# Side-chain changes in a nanobody against a Bacteroides protein

The target is a T9SS type A sorting domain-containing protein from Bacteroides.

Target sequence: MYLSPNPTKGYCCIEGTDSEKIRDVKIFNLSGKIEREFFSNKFDISNMEKGIYLVQVSTENTRCSLKLVKE

Starting nanobody, numbered sequentially: QVQLQESGGGLVQAGGSLRLSCAASGSTISNDILGWYRQAPGKEREFVATISDGGYTDYADSVKGRFTISRDNAKNTVYLQMNSLKPEDTAVYYCAVIRLFSGSGDPFKIYWGQGTQVTVSS

Co-folded model of the target and the binder:
Amino acid sequence: MYLSPNPTKGYCCIEGTDSEKIRDVKIFNLSGKIEREFFSNKFDISNMEKGIYLVQVSTENTRCSLKLVKE
Amino acid sequence: QVQLQESGGGLVQAGGSLRLSCAASGSTISNDILGWYRQAPGKEREFVATISDGGYTDYADSVKGRFTISRDNAKNTVYLQMNSLKPEDTAVYYCAVIRLFSGSGDPFKIYWGQGTQVTVSS
């Protein structure tokens, strides 16, 4: 499971999983605060400040943590 | 279980330079986000710099252009080069490892070093 593009200028897609099984996508800053939440394998963070973010992807069976760079 | 040991702190004149090092042991940090934070007396710990596993860097506005974070994955170490130091930079400096976890637990943890004192005299 991975994010593409990474770095992103805004648009991002979760790859390497069945998109119909994604339950939520949480975007955390490095302080642990949730900045955004999505419910799809595709999302757009164009409104977020540049920086390094943590992405938690929850599916029916798994929960993965990924790194995302917003430029 | 990662253990962090900072070094390179000390007393320096304003305008001088210091290089902080933070060596990690117990596990490799090559996949982690690494950072430096600082805490002045009576203040909350504040962000200084981070570097991603891919080398993307981010800095607090107060240190941009003066400080440079870098990493050496082969040595399991993160550095902070501090140039043009000011009395306002006086603080205990902590290195941090931000490690992601998959599964049902917390999505990440921050591992902290014990800190190294940096004192900048006028």

Every structure and binding outcome here comes from computation, not experiment.

## CDR3 and the target's strands

The first candidate, F108Y, adds a hydroxyl to the binder's Phe108, which rests on the target's Gly32 and Leu54. Its predicted affinity is lower than the starting design's. Tyrosine keeps that packing and hydrogen-bonds to the Gly32 backbone, but binder Ser52 leaves target Ile52. The new bond may not repay the cost of taking a hydroxyl out of water.

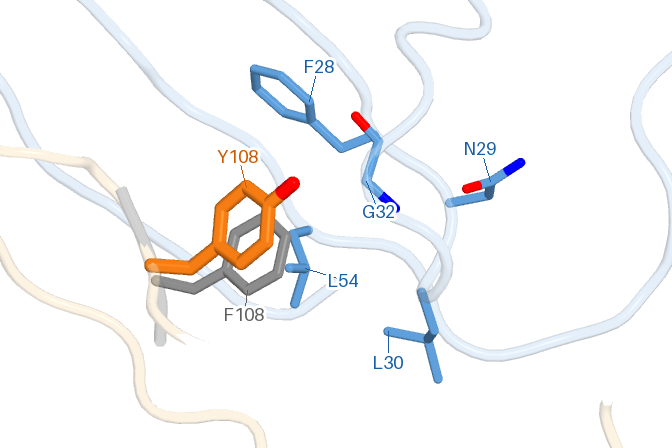
F108Y near target Gly32 and Leu54, with the old side chain gray, the new one orange and target residues blue. Dashes in these pictures mark polar contacts in a single prediction; the discussion ignores those that don't recur across predictions.

Next come L100I and S104T. Binder Leu100 lies against target Leu54, Ser65, Leu66 and Lys67, while Ser104 grazes target Arg63. When you make both changes, predicted affinity falls. Ile100 loses Leu66, and Thr104 remains peripheral. Isoleucine's branching near the backbone may fit less well, though neither change is tested alone.

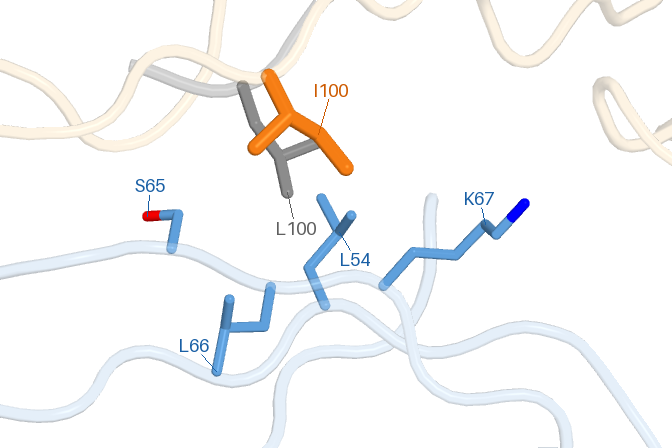
L100I among target Leu54, Ser65, Leu66 and Lys67.

G105F puts a large ring on binder Gly105, which only brushes target Arg63. The change severely compromises predicted affinity, and no reliable binding pose emerges. The loop may need glycine's flexibility or small size here.

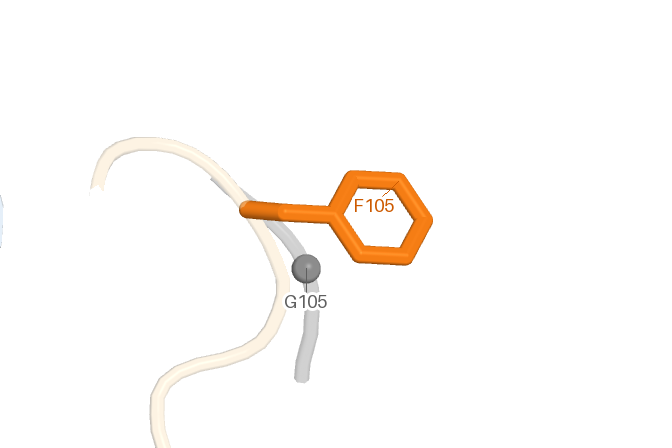
G105F, with no target residue near enough to draw.

P107G removes the ring of binder Pro107, which sits on target Phe28 and Gln56 while its backbone hydrogen-bonds to target Ser65. This produces looser modelled binding. Glycine keeps the bond but loses the packing, and contacts shift as far away as CDR1. A side chain seems useful here. The starting sequence remains the working design.

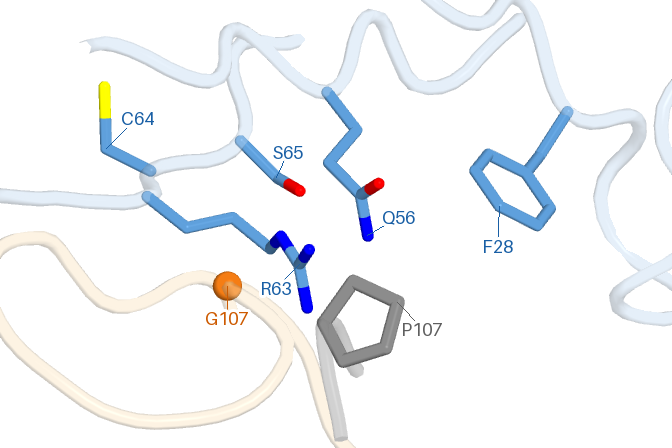
P107G beside target Phe28, Gln56 and Ser65.

## CDR2 and the target's Lys67

D53E lengthens binder Asp53, which packs against target Lys67 and forms a salt bridge with it. Under this change, predicted binding is worse. Glutamate keeps both interactions, but binder Asn31 loses its backbone bond to Lys67, and binder Ile33 leaves target Leu30 and Ile52. Despite gains elsewhere, the longer side chain may nudge CDR1 out of place.

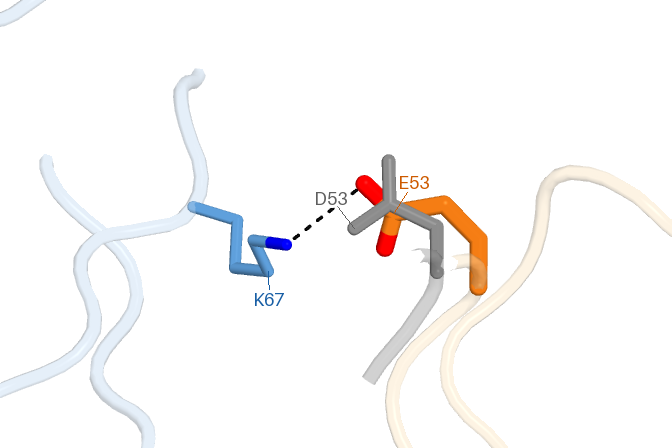
D53E next to target Lys67.

G54D and S104R add charges at binder Gly54, which has no steady contact, and Ser104, at the fringe of target Arg63. Predicted affinity is about the same as the working design's. Asp54 forms a salt bridge with target Lys67, while Arg104 stays marginal. Binder Asn31 and Asp53 each lose an interaction with that lysine, perhaps offsetting the gain. The pair is not kept.

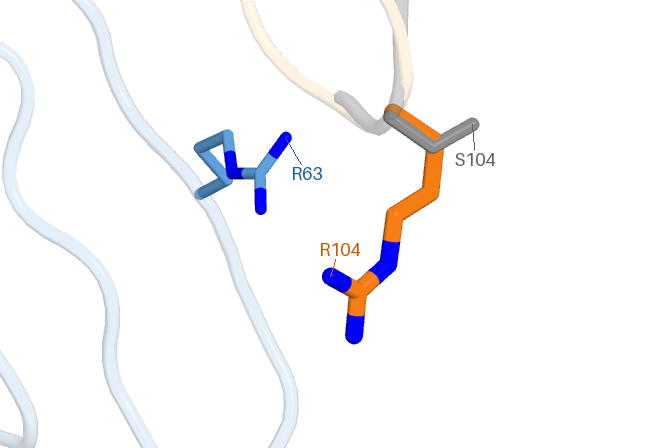
S104R near target Arg63.

## Around the target's Leu30 and Gly32

I110F enlarges Ile110 in CDR3, which scarcely reaches target Leu30. When you put it into the binder, predicted affinity falls. Phenylalanine does pack on Leu30, so the contacts do not explain the loss.

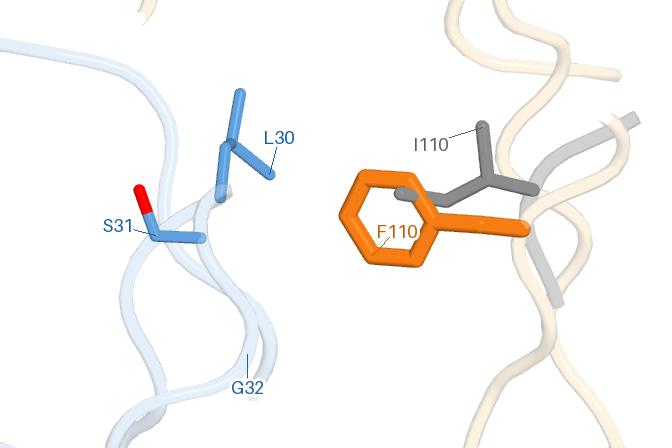
I110F near target Leu30, Ser31 and Gly32.

T50S trims a methyl group from Thr50 in CDR2, which presses on target Leu30. The change boosts predicted affinity. Serine only grazes Leu30 and target Ile52, but the binder's framework Tyr37 now hydrogen-bonds to the Leu30 backbone. Binder Asp58 also reaches target Gly51, and binder Ile98 meets target Leu54. The smaller residue probably lets the surfaces settle together. T50S enters the working design.

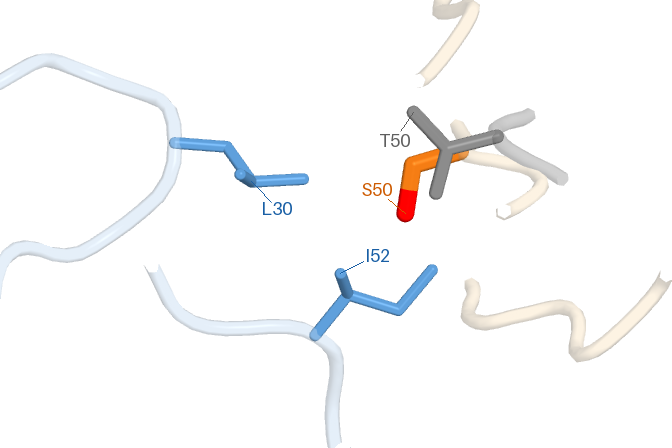
T50S beside target Leu30 and Ile52.

F108Y returns on this background, where binder Phe108 touches target Phe28, Gly32 and Leu54. It produces much looser modelled binding than the working design. Tyrosine retains only Leu54 and makes no hydrogen bond. Both attempts suggest that this largely nonpolar site suits a plain ring.

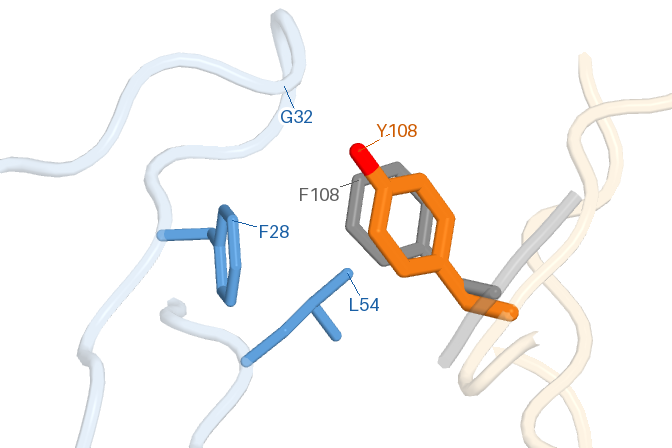
F108Y among target Phe28, Gly32 and Leu54.

## CDR1 and CDR2 near the target's Ile52

D32T and D58V remove negative charges from the binder: Asp32 in CDR1 skims target Lys67, and Asp58 rests on target Gly51. Under this pair, predicted binding is far worse. Val58 adds packing on target Ile52, but Thr32 has no steady contact. Binder Asn31 and Ser102 lose their bonds to target Lys67 and Ser65, respectively. Losing an acid near the lysine may matter, but the two changes cannot be separated.

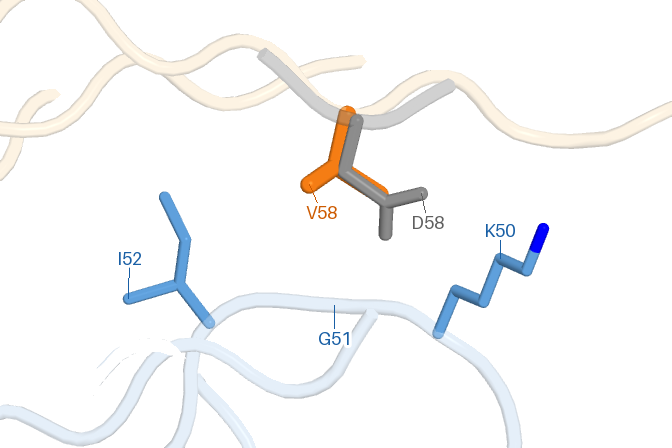
D58V near target Lys50, Gly51 and Ile52.

Y56Q replaces binder Tyr56, which covers target Gly51, Ile52 and Val69. The variant's predicted affinity is lower than the working design's. Glutamine holds on to Val69 alone, probably because a slender polar chain cannot cover this nonpolar patch as a ring does.

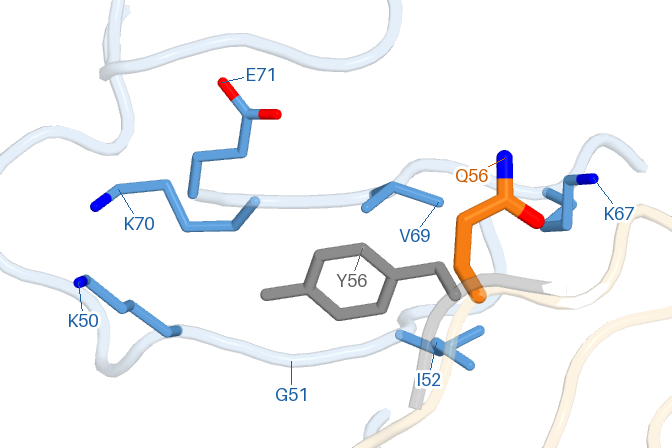
Y56Q facing target Gly51, Ile52 and Val69.

## CDR3 and CDR2 across the interface

I110W revisits binder Ile110 and its faint contact with target Leu30. When you put tryptophan here, predicted affinity rises. It packs on target Leu30, Gly32 and Leu54 and hydrogen-bonds to the Leu30 backbone, while neighboring CDR3 contacts rearrange. Its wider ring and NH donor may supply what phenylalanine lacked, although that earlier candidate still had Thr50. I110W joins the working design.

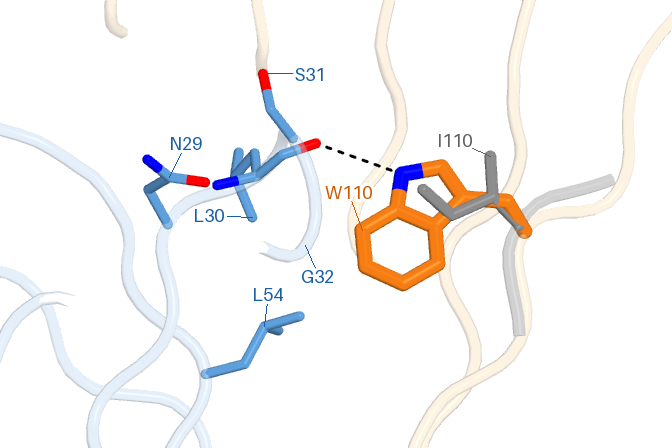
I110W beside target Leu30, Gly32 and Leu54.

D58S and D106P alter binder Asp58, which lies on target Gly51, and Asp106, which has no steady partner. Together they boost predicted affinity. Ser58 only brushes the target, and Pro106 makes no lasting contact, so the contacts offer no explanation. Proline might stiffen CDR3 in a useful shape, but neither change can be credited alone. Both are carried forward.

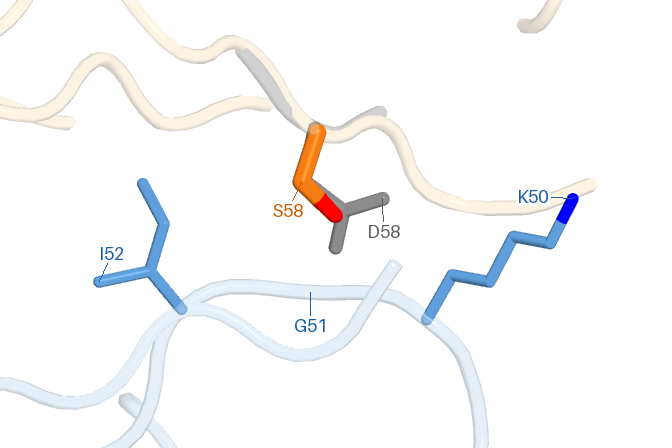
D58S near target Lys50, Gly51 and Ile52.

F101T and P107H change binder Phe101 and Pro107, whose backbones both hydrogen-bond to target Ser65; the proline also packs on target Gln56. The pair produces looser modelled binding. Thr101 loses steady contact, His107 merely grazes Ser65, and binder Leu100 leaves target Ser65, Leu66 and Lys67. Binder Pro106 and Phe108 pick up contacts along that strand, suggesting that one or both changes shift the loop.

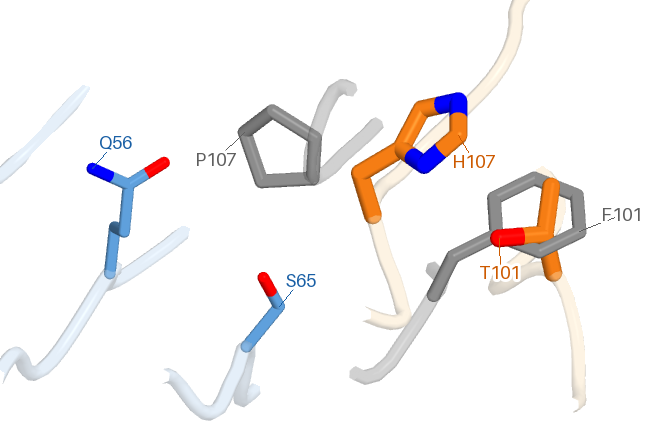
F101T and P107H near target Gln56 and Ser65.

Y56F removes the hydroxyl of binder Tyr56, which now hydrogen-bonds to the target's Lys70 backbone besides covering Gly51, Ile52 and Val69. Under this change, predicted binding is essentially unaffected. Phenylalanine loses the bond, keeps the packing and reaches target Glu71. Taken with the glutamine result, this suggests that the ring matters more than the hydroxyl. The working design keeps tyrosine.

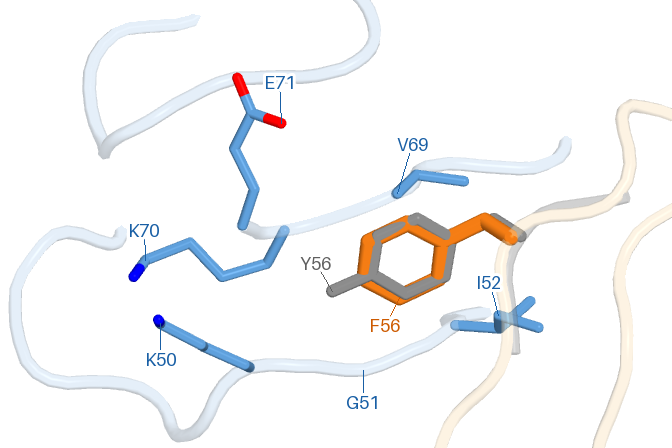
Y56F beside target Gly51, Ile52, Val69 and Lys70.

P107L replaces binder Pro107, with its packing on target Gln56 and backbone bond to target Ser65. Predicted affinity is about the same as the working design's. Leucine packs on Gln56 and target Arg63, although it and binder Ser102 lack the earlier bonds to Ser65. Unlike glycine or histidine, it preserves the Gln56 contact, which may be why it is tolerated. The working design keeps proline.

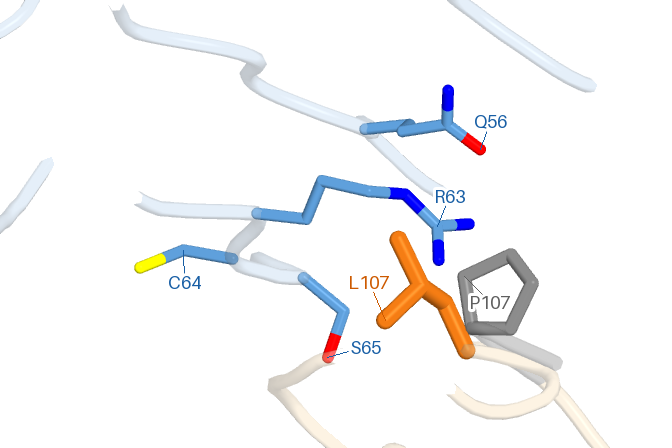
P107L near target Gln56, Arg63 and Ser65.

## The whole interface

The best design carries T50S, D58S, D106P and I110W. It is predicted to bind far better than the start, with a confidently modelled interface.

Final sequence: QVQLQESGGGLVQAGGSLRLSCAASGSTISNDILGWYRQAPGKEREFVASISDGGYTSYADSVKGRFTISRDNAKNTVYLQMNSLKPEDTAVYYCAVIRLFSGSGPPFKWYWGQGTQVTVSS

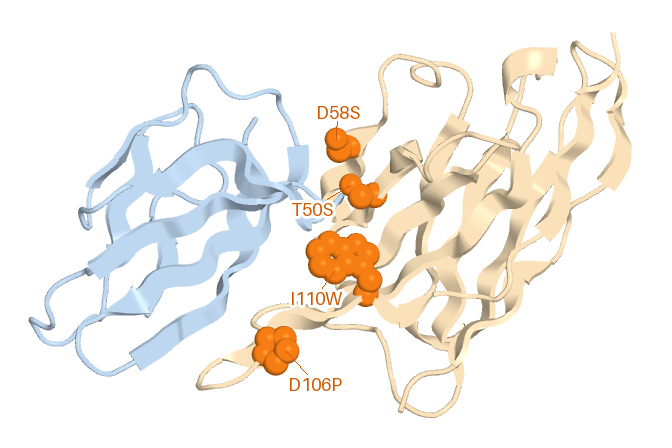
The final complex, with the target pale blue, the binder pale orange and the changed side chains as orange spheres.

The predictions favor nonpolar cover for the target's Leu30 and Leu54, supplied by binder Ile98, Phe108 and Trp110, with framework Phe47 helping. Tryptophan at 110 and Tyr37 also hydrogen-bond to the Leu30 backbone, and a small serine at binder position 50 seems to leave room for this fit. The target's Gly51, Ile52 and Val69 favor an aromatic ring at binder position 56.

Along the target strand from Arg63 to Lys67, the models favor keeping binder Leu100, the hydrogen bonds from binder positions 101 to 103, and the short Asp53 against Lys67. Proline or leucine at binder position 107 suits target Gln56. Ser58 and Pro106 are favored as a pair.

In the binder, the predictions argue against tyrosine at 108, a bulky ring at 105, glycine at 107, glutamate at 53, glutamine at 56 and phenylalanine at 110. A new hydrogen bond or salt bridge is no guarantee of stronger predicted binding, so judge each change by what happens to its neighbors too.